Engineer: The target is a DUF5615 domain-containing protein from Halobacteria, possibly just one domain of it.

Target sequence: MSYRVLVGENLDPQTALFLRNRGHDALHVSEVLGSGTEDDAIAKYAREQEYVILTNDRDFVALERTHELKVVLATDNDMPAHEIANTVDELAELVPESTDLGRVTWV

Starting nanobody, numbered sequentially along the chain: QVQLQESGGGLVQAGGSLRLSCAASGSVSSIIGMGWYRQAPGKQREFVAISGAERIIYAGSVKGRFTISRDNAKNTVYLQMNSLEPEDTAVYYCNVVTRTSEYWGQGTQVTVSA

The predicted pose of the binder on its target:
């Protein structure tokens, strides 16, 4: 199974590469939006393009109050990019339809 | 084929607790995940929690209040639901995932009164 994943600014861009290598449609924010893009603009882009947002930023999760998003929150800030990607890949295997995810999923 | 038997739903006041169970039988050696979804009237079905081989994953709306666990010897998954709120009112469905398919229980009603 595959997801459409927008990887947040605070995560290593290699996370998106590892996700693409697993067959996901994944981009890092820097690949599609400029550096320093406001969180509200990132959220709008993800909603309009039907991305699940992958982030470790708990403040971004609070901002979902401004947009209807599906956010996957990586809870271990020390996890290397390939392990973050493995976790999301397992999520997609266990929950095949990203439309079944709620606003926040803790991984 | 995998067959599922759910139990444990019911009516409870806000702040209360319930524990759901789902036992899998049949071709159980192929199971990679066991978990729960829910659907409130007029709403889209949503993911609640799932226990995979290496990870347990929760929806944010239930994290810290609900706990999923498995008894692999009995091929049974449990959902301990604490601090229930009226917004948790839904039909809860057991979900079992294999490499090739997924299986669904018939659902059990959980009703949380104010």
């Amino acid at each position: 199974m595959s997801y459409r994943v927008l990887v947040g600014e605070n995560l290593d861009p290699q996370t998106a590469l590892f996700l693409r290598n697993r067959g996901h449609d994944a981009l890092h924010v820097s690949e599609v939006l400029g550096s320093g893009t406001e969180d509200d603009a990132i959220a709008k882009y993800a909603r309009e393009q039907e991305y699940v947002i992958l982030t470790n930023d708990r403040d971004f999760v609070a901002l979902e109050r401004t947009h209807e998003l599906k956010v996957v929150l990586a809870t271990d800030n020390d996890m290397p990019a390939h392990e973050i990607a493995n976790t999301v890949d397992e999520l997609a295997e266990l929950v095949p339809e990203s439309t079944d995810l709620g606003r926040v999923t803790w991984v | 084929q995998v067959q599922l038997q759910e139990s444990g739903g019911g009516l409870v006041q806000a702040g209360g607790s319930l524990r759901l169970s789902c036992a899998a039988s049949g071709s159980v050696s192929s199971i990679i995940g066991m978990g729960w979804y829910r659907q409130a009237p007029g709403k889209q079905r949503e993911f609640v929690a799932i226990s995979g081989a290496e990870r347990i994953i929760y929806a944010g709306s239930v994290k810290g209040r609900f706990t999923i666990s498995r008894d692999n010897a009995k091929n049974t998954v449990y959902l301990q639901m604490n601090s229930l709120e009226p917004e948790d009112t839904a039909v809860y469905y057991c979900n079992v995932v294999t490499r090739t398919s997924e299986y669904w229980g018939q659902g059990t009603q959980v009703t949380v009164s104010a």

Analyst: Every structure and binding outcome here is predicted by computation, and none is measured.

Engineer: What does R55I+A59V, both in CDR2, do to the starting design?

Analyst: It ranks far lower. The binder's R55 forms a salt bridge with target E90 and a hydrogen bond with target T87, while its A59 only grazes target V104. The variant has no reliable placement on the target. Isoleucine cannot supply those polar contacts, which may contribute, but the two replacements cannot be judged separately.

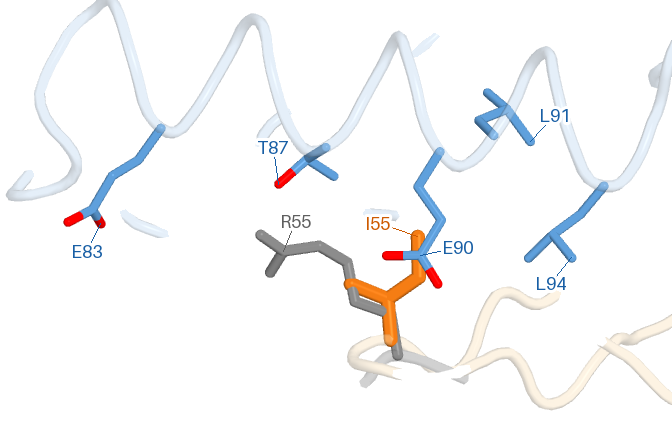
R55I near target E83, T87 and E90, with the old side chain gray, the new one orange and target residues blue. Throughout, dashed lines are the polar contacts of just the one model drawn; a bond that most other predictions lack is treated as absent in the text.

Engineer: How does I57L+E102D fare against the starting design?

Analyst: Its predicted affinity is lower. In CDR2, leucine rests against target L91 just as isoleucine does. In CDR3, aspartate keeps glutamate's negative charge and its faint touch on target P96. The contacts are so alike that they do not explain the drop.

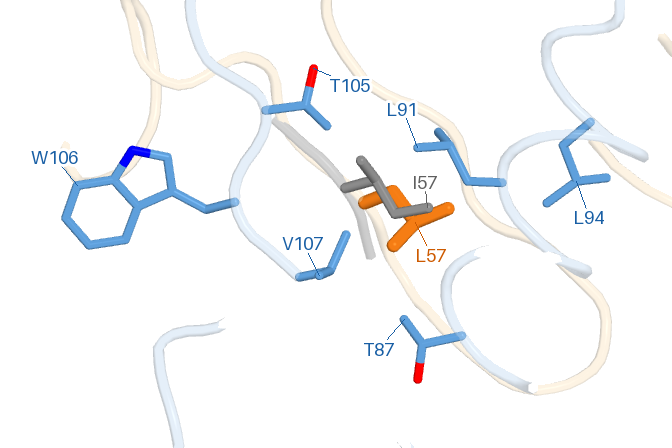
I57L beside target L91, L94 and T105 to V107.

Engineer: And I57L by itself?

Analyst: That ranks far lower. The binder's I57 lies against target L91, but with leucine the complex cannot be modelled with confidence. The two side chains are equally large and similarly greasy, so the position of the branch probably matters. Why the pair with E102D suffers less is unclear.

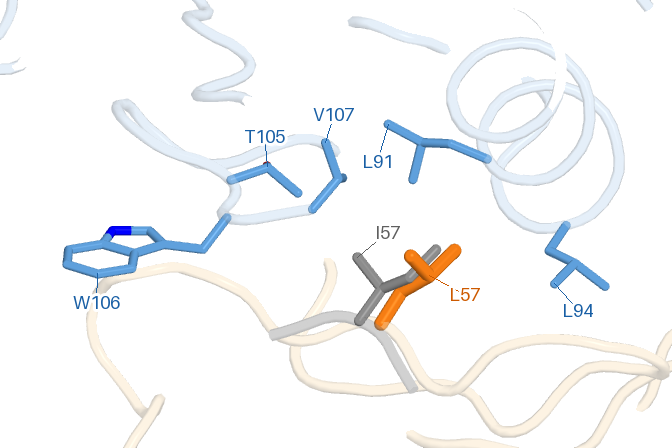
I57L with target L91, L94 and W106 nearby.

Engineer: What about I32K, in CDR1?

Analyst: The ranking is about the same. Isoleucine leans on E93 and L94 of the target helix. Lysine keeps the E93 contact and adds a salt bridge to it, but gives up L94. A charge pair seems to compensate for the lost hydrophobic contact and no more, so I32 stays.

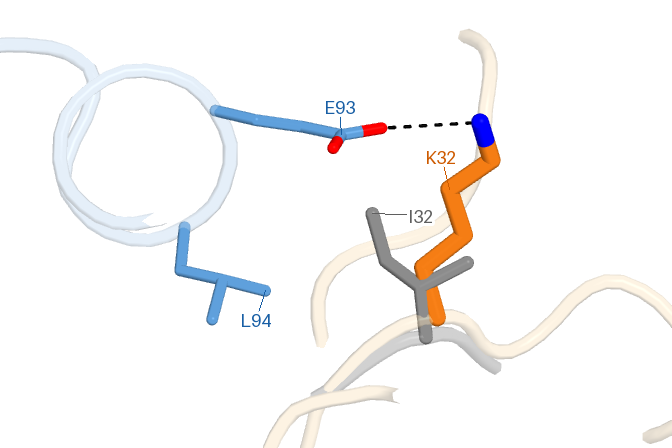
I32K next to target E93 and L94.

Engineer: How does G52Y+I57V, within CDR2, compare?

Analyst: Predicted affinity is far lower, and no dependable binding arrangement emerges. The binder's G52 just brushes target E90 and L94, where a tyrosine ring may not fit. Valine also shortens the side chain that meets target L91. Either change could be responsible.

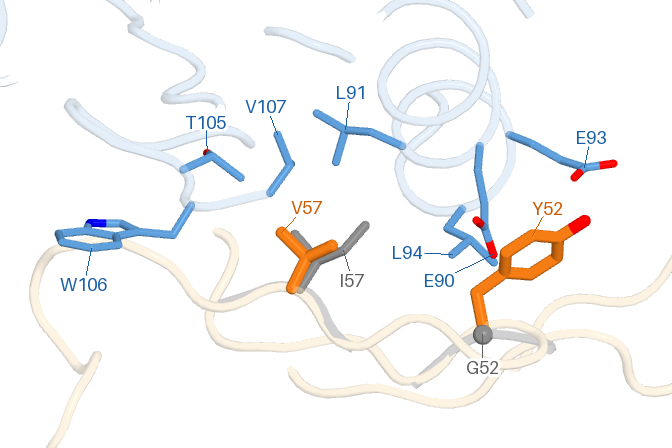
G52Y+I57V laid onto the earlier design's pose, near target E90, L91 and L94.

Engineer: What happens with I32V?

Analyst: It ranks lower. Valine is a carbon shorter than isoleucine, and the solid contact with target E93 and L94 fades to a graze. Unlike lysine, it offers no salt bridge in exchange, so this CDR1 position appears to need enough length to reach the helix.

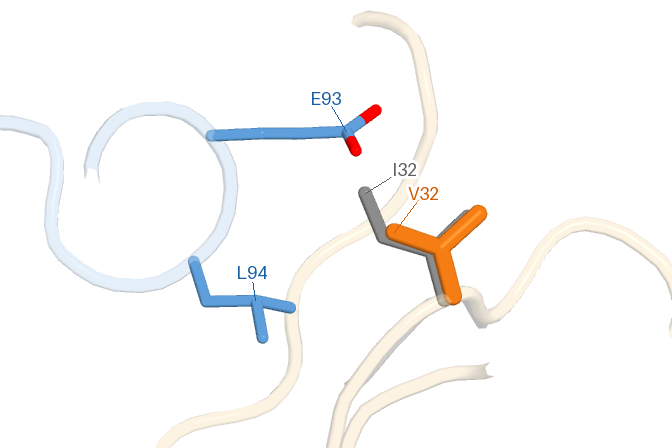
I32V facing target E93 and L94.

Engineer: What does E102R do in CDR3?

Analyst: It ranks higher and becomes the best design so far. Glutamate hardly reaches target P96, whereas arginine lies against it and donates a hydrogen bond to the backbone of target L94. An unfavorable closeness between binder E54 and target E90 also disappears. The gain could come from the new contacts or from removing a negative charge opposite an acidic surface.

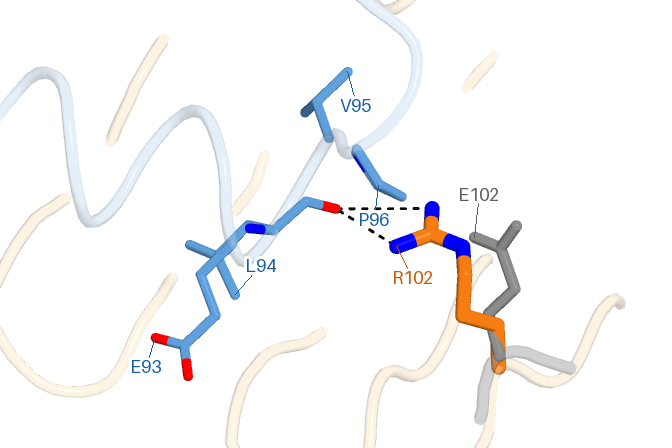
E102R alongside target E93, L94, V95 and P96.

Engineer: With R102 in place, what comes of I57M?

Analyst: Predicted affinity is higher, so this is now the best design so far. Methionine keeps isoleucine's contact with target L91 and extends to E90 on the helix and V107 on the strand. The binder's framework residue F47 also picks up target T105. A long, flexible, unbranched side chain seems to fit between helix and strand in a way that leucine does not.

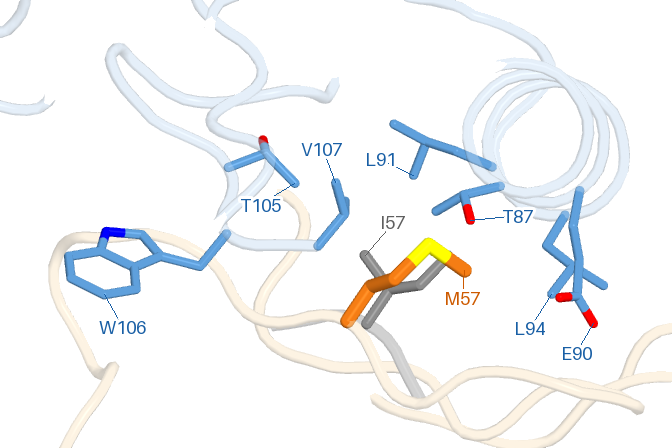
I57M among target E90, L91 and V107.

Engineer: How does R102A compare with that design?

Analyst: It ranks about level. Alanine loses both the hydrogen bond to the target's L94 backbone and the contact with its P96, and makes no lasting contact of its own. This suggests that the earlier gain owes more to removing glutamate than to arginine's contacts. R102 is kept.

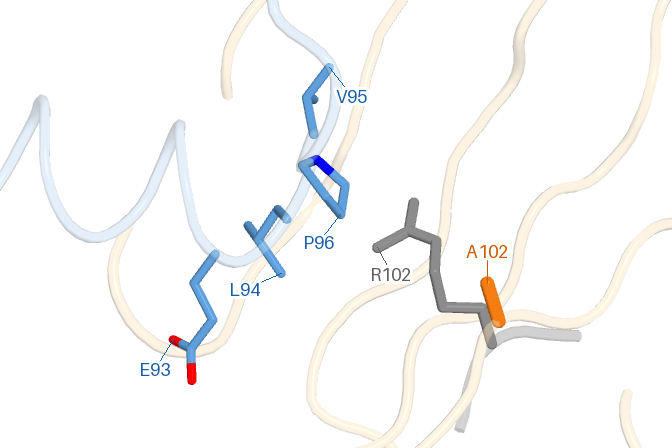
R102A opposite target L94 and P96.

Engineer: What about A53T+E54Q in CDR2?

Analyst: Predicted affinity is essentially unchanged, and the pair is not carried forward. Both binder positions hydrogen-bond to target E90 through their backbone, before and after, which may explain the tolerance for other side chains. Glutamine also settles against E90, while binder R55 stops leaning on it.

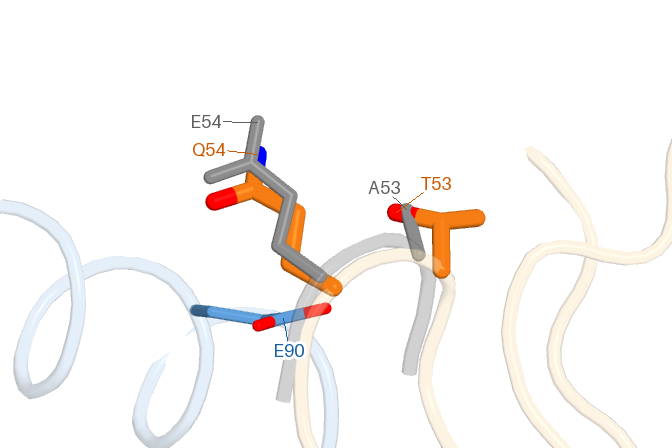
A53T+E54Q beside target E90.

Engineer: What is the effect of V97R, in CDR3?

Analyst: It ranks lower. Valine sits against target L94. Arginine keeps that contact, reaches target P96 and hydrogen-bonds to the backbone of target E93. Binder R102 gains a salt bridge with target D100 but loses its bond to the L94 backbone, and binder F47 lets go of target T105. The long side chain may disturb its neighbors more than its new contacts repay.

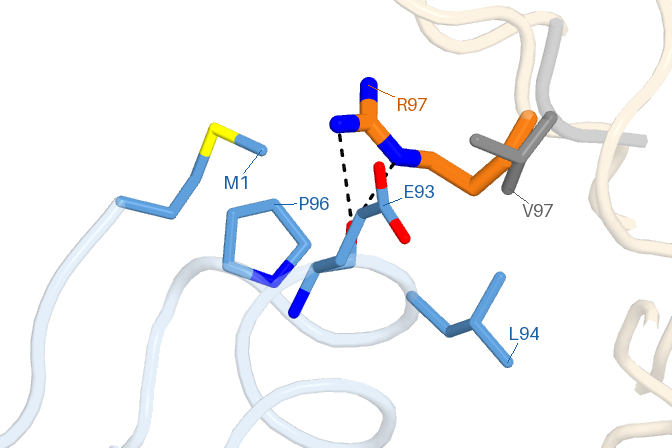
V97R near target E93, L94 and P96.

Engineer: And V97L at the same position?

Analyst: The variant ranks far lower. Leucine still meets target L94, but the binder's I32 loses that residue, R55 loses its backbone bond to target E90, and R102 its bond to the L94 backbone. Binder M57 gains target T87, while binder E54 comes close to the like-charged E90. Together with the arginine result, this suggests that anything bulkier than valine shifts the interface.

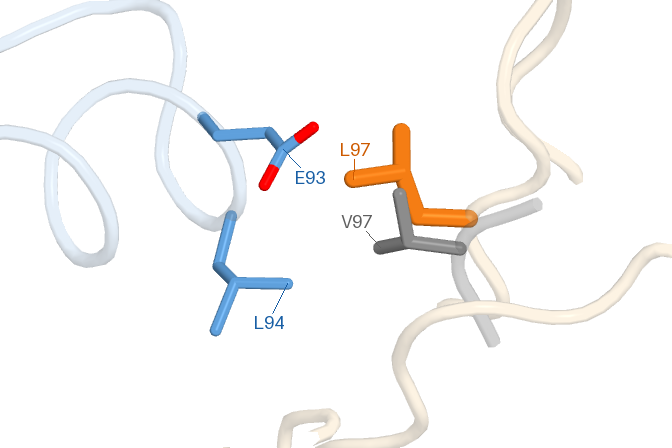
V97L by target E93 and L94.

Engineer: How does I50W do in CDR2?

Analyst: Its predicted affinity is far lower. Tryptophan touches target L94 as isoleucine does, but binder I32 comes away from target E93 and L94, and binder E54 loses its backbone bond to target E90. Binder M57 adds a contact with target T87. The broad, rigid ring probably pushes the surrounding loops off the helix.

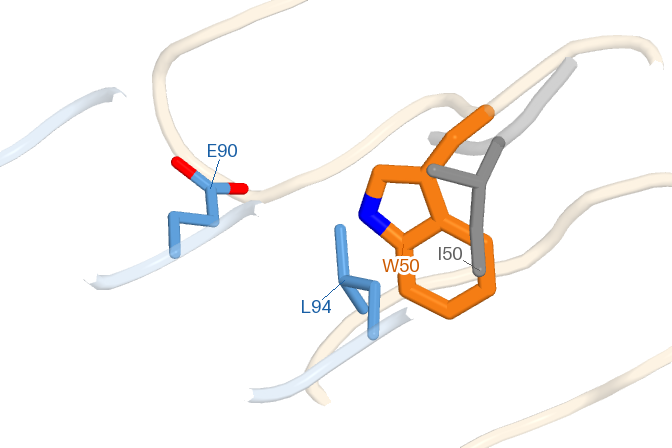
I50W with target E90 and L94.

Engineer: What does G33A do in CDR1?

Analyst: It ranks lower. Glycine scarcely touches target L94, and alanine's methyl group makes a real contact there. However, the neighboring binder I32 loses target E93 and L94, and binder F47 loses target T105. The space left by glycine seems to be what lets the helix sit close.

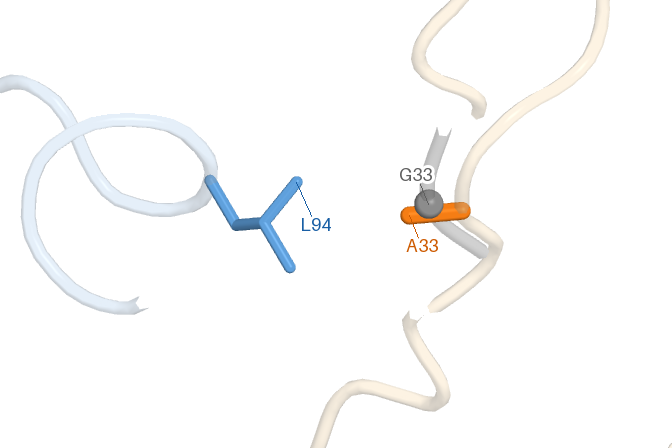
G33A facing target L94.

Engineer: What about R102S?

Analyst: The ranking hardly moves, so arginine remains. Serine has no consistent contact in place of arginine's with target L94 and P96, while binder E54 gains some contact with target E90. As with alanine, a small neutral residue does about as well, which supports the idea that losing the acid is what helps.

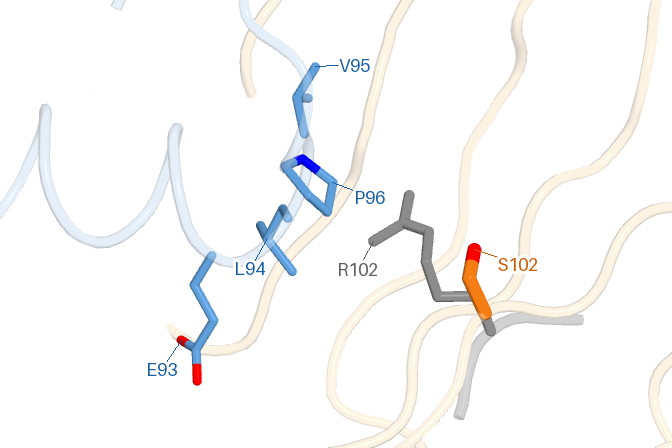
R102S across from target L94 and P96.

Engineer: How does R55G fare?

Analyst: Predicted affinity is lower. In the best design so far, this CDR2 arginine forms a salt bridge with target E83, hydrogen-bonds to T87, lies along T87 and E90, and bonds to E90 through its backbone. Glycine only skims E90. Binder E54 moves against target N86 and E90, and binder F47 loses target T105. The missing side chain, and perhaps a floppier loop, would account for the drop.

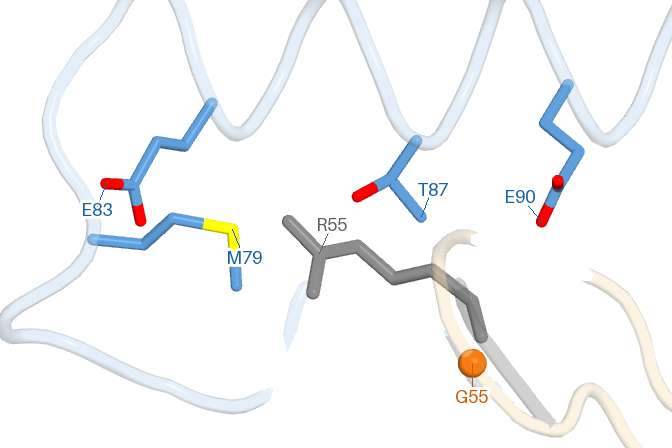
R55G near target E83, T87 and E90.

Engineer: What comes of I50M+E54R, both in CDR2?

Analyst: The pair ranks higher and is carried forward as the best design so far. Methionine keeps isoleucine's contact with target L94. R54 retains the backbone bond to target E90 and also lies against it, putting a positive charge where a negative one was. This comes despite binder R55 losing its salt bridge to target E83, its hydrogen bond to T87 and its packing against E90. Better charge matching and methionine's pliability are both plausible causes, and neither is isolated.

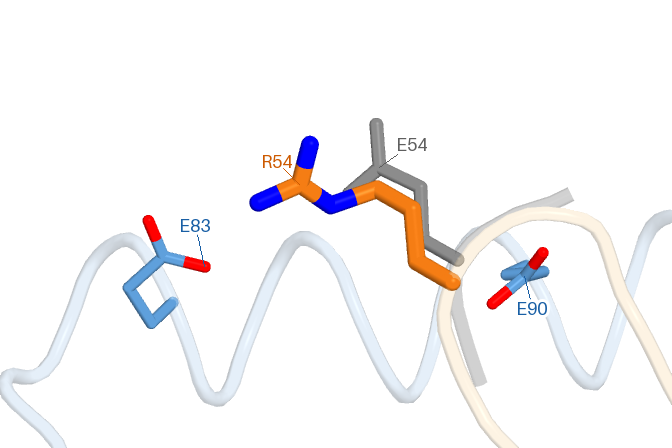
E54R with target E83 and E90.

Engineer: On that design, what does G52N+R55M do?

Analyst: It ranks far lower. Asparagine presses on target L94, which glycine only grazes. Methionine keeps arginine's contact with target T87 and rests on E90, but the backbone hydrogen bonds to E90 from binder positions 53, 54 and 55 all vanish. Binder F47 also loses target L101. The CDR2 loop appears to be displaced, though either replacement could cause that.

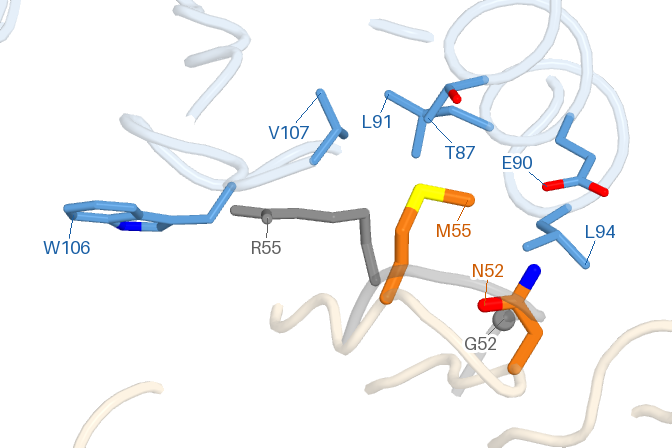
G52N+R55M with the old binder laid onto the new pose, near target T87, E90 and L94.

Engineer: And G33F+I56W?

Analyst: Predicted affinity is far lower, with no trustworthy model of the complex. Beforehand, binder G33 lightly touches target L94, and binder I56 in CDR2 does the same to target W106 and V107. Since even alanine is unfavorable at 33, crowding by phenylalanine is a reasonable suspicion, but the tryptophan's share is unknown.

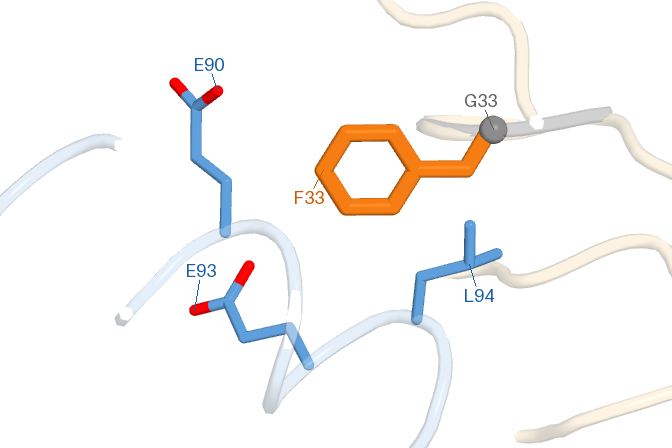
G33F beside target E90, E93 and L94.

Engineer: Which design ranks highest overall?

Analyst: The one carrying I50M+E54R+I57M+E102R. It ranks far higher than the starting design, and its interface is predicted with confidence.

Final sequence: QVQLQESGGGLVQAGGSLRLSCAASGSVSSIIGMGWYRQAPGKQREFVAMSGARRIMYAGSVKGRFTISRDNAKNTVYLQMNSLEPEDTAVYYCNVVTRTSRYWGQGTQVTVSA

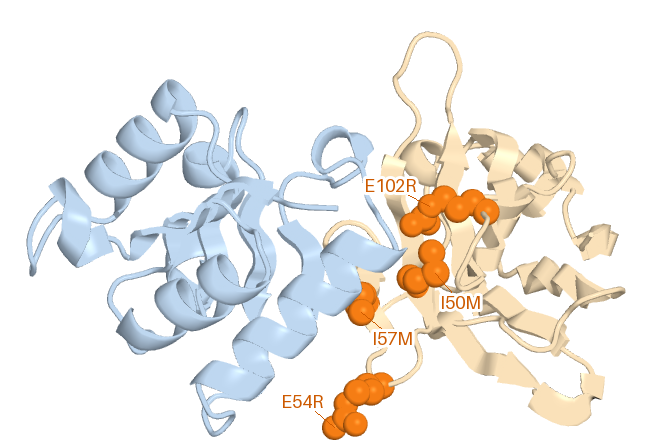
The whole final complex, with the target pale blue, the binder pale orange and side chains that differ from the start as orange spheres.

Engineer: So what does this target want from a binder?

Analyst: The predictions favor a close hydrophobic fit around the target helix. Binder I32, M50 and V97 surround target L94, while M57 spans target E90, L91 and V107. Position 32 needs reach, from isoleucine or lysine, and 57 does best with methionine. Position 50 accommodates isoleucine or methionine, and 97 prefers compact valine. Glycine is favored at 33 and probably at 52, although 52 only ever changes alongside another position.

Near the target's acidic residues, the predictions favor a CDR2 loop whose backbone at 53 to 55 can hydrogen-bond to target E90. Arginine suits 55, and at 54 it is part of a favorable pair with M50. At 102, arginine, alanine and serine rank alike, so avoiding glutamate seems to be the main point.

The rest of the modelled interface comes from binder residues that no step varies. Y58 and G60 pair backbone to backbone with target W106 and V104, and K63 lies on W106. Y37, R45 and F47 hold target D100, by packing, a salt bridge and a backbone bond respectively, and F47 also covers target V95, L101 and T105.

The predictions disfavor leucine at binder position 57, shorter side chains at 32 or 55, and added bulk at 33, 50 or 97, where keeping or gaining a contact with target L94 can cost the neighboring residues theirs.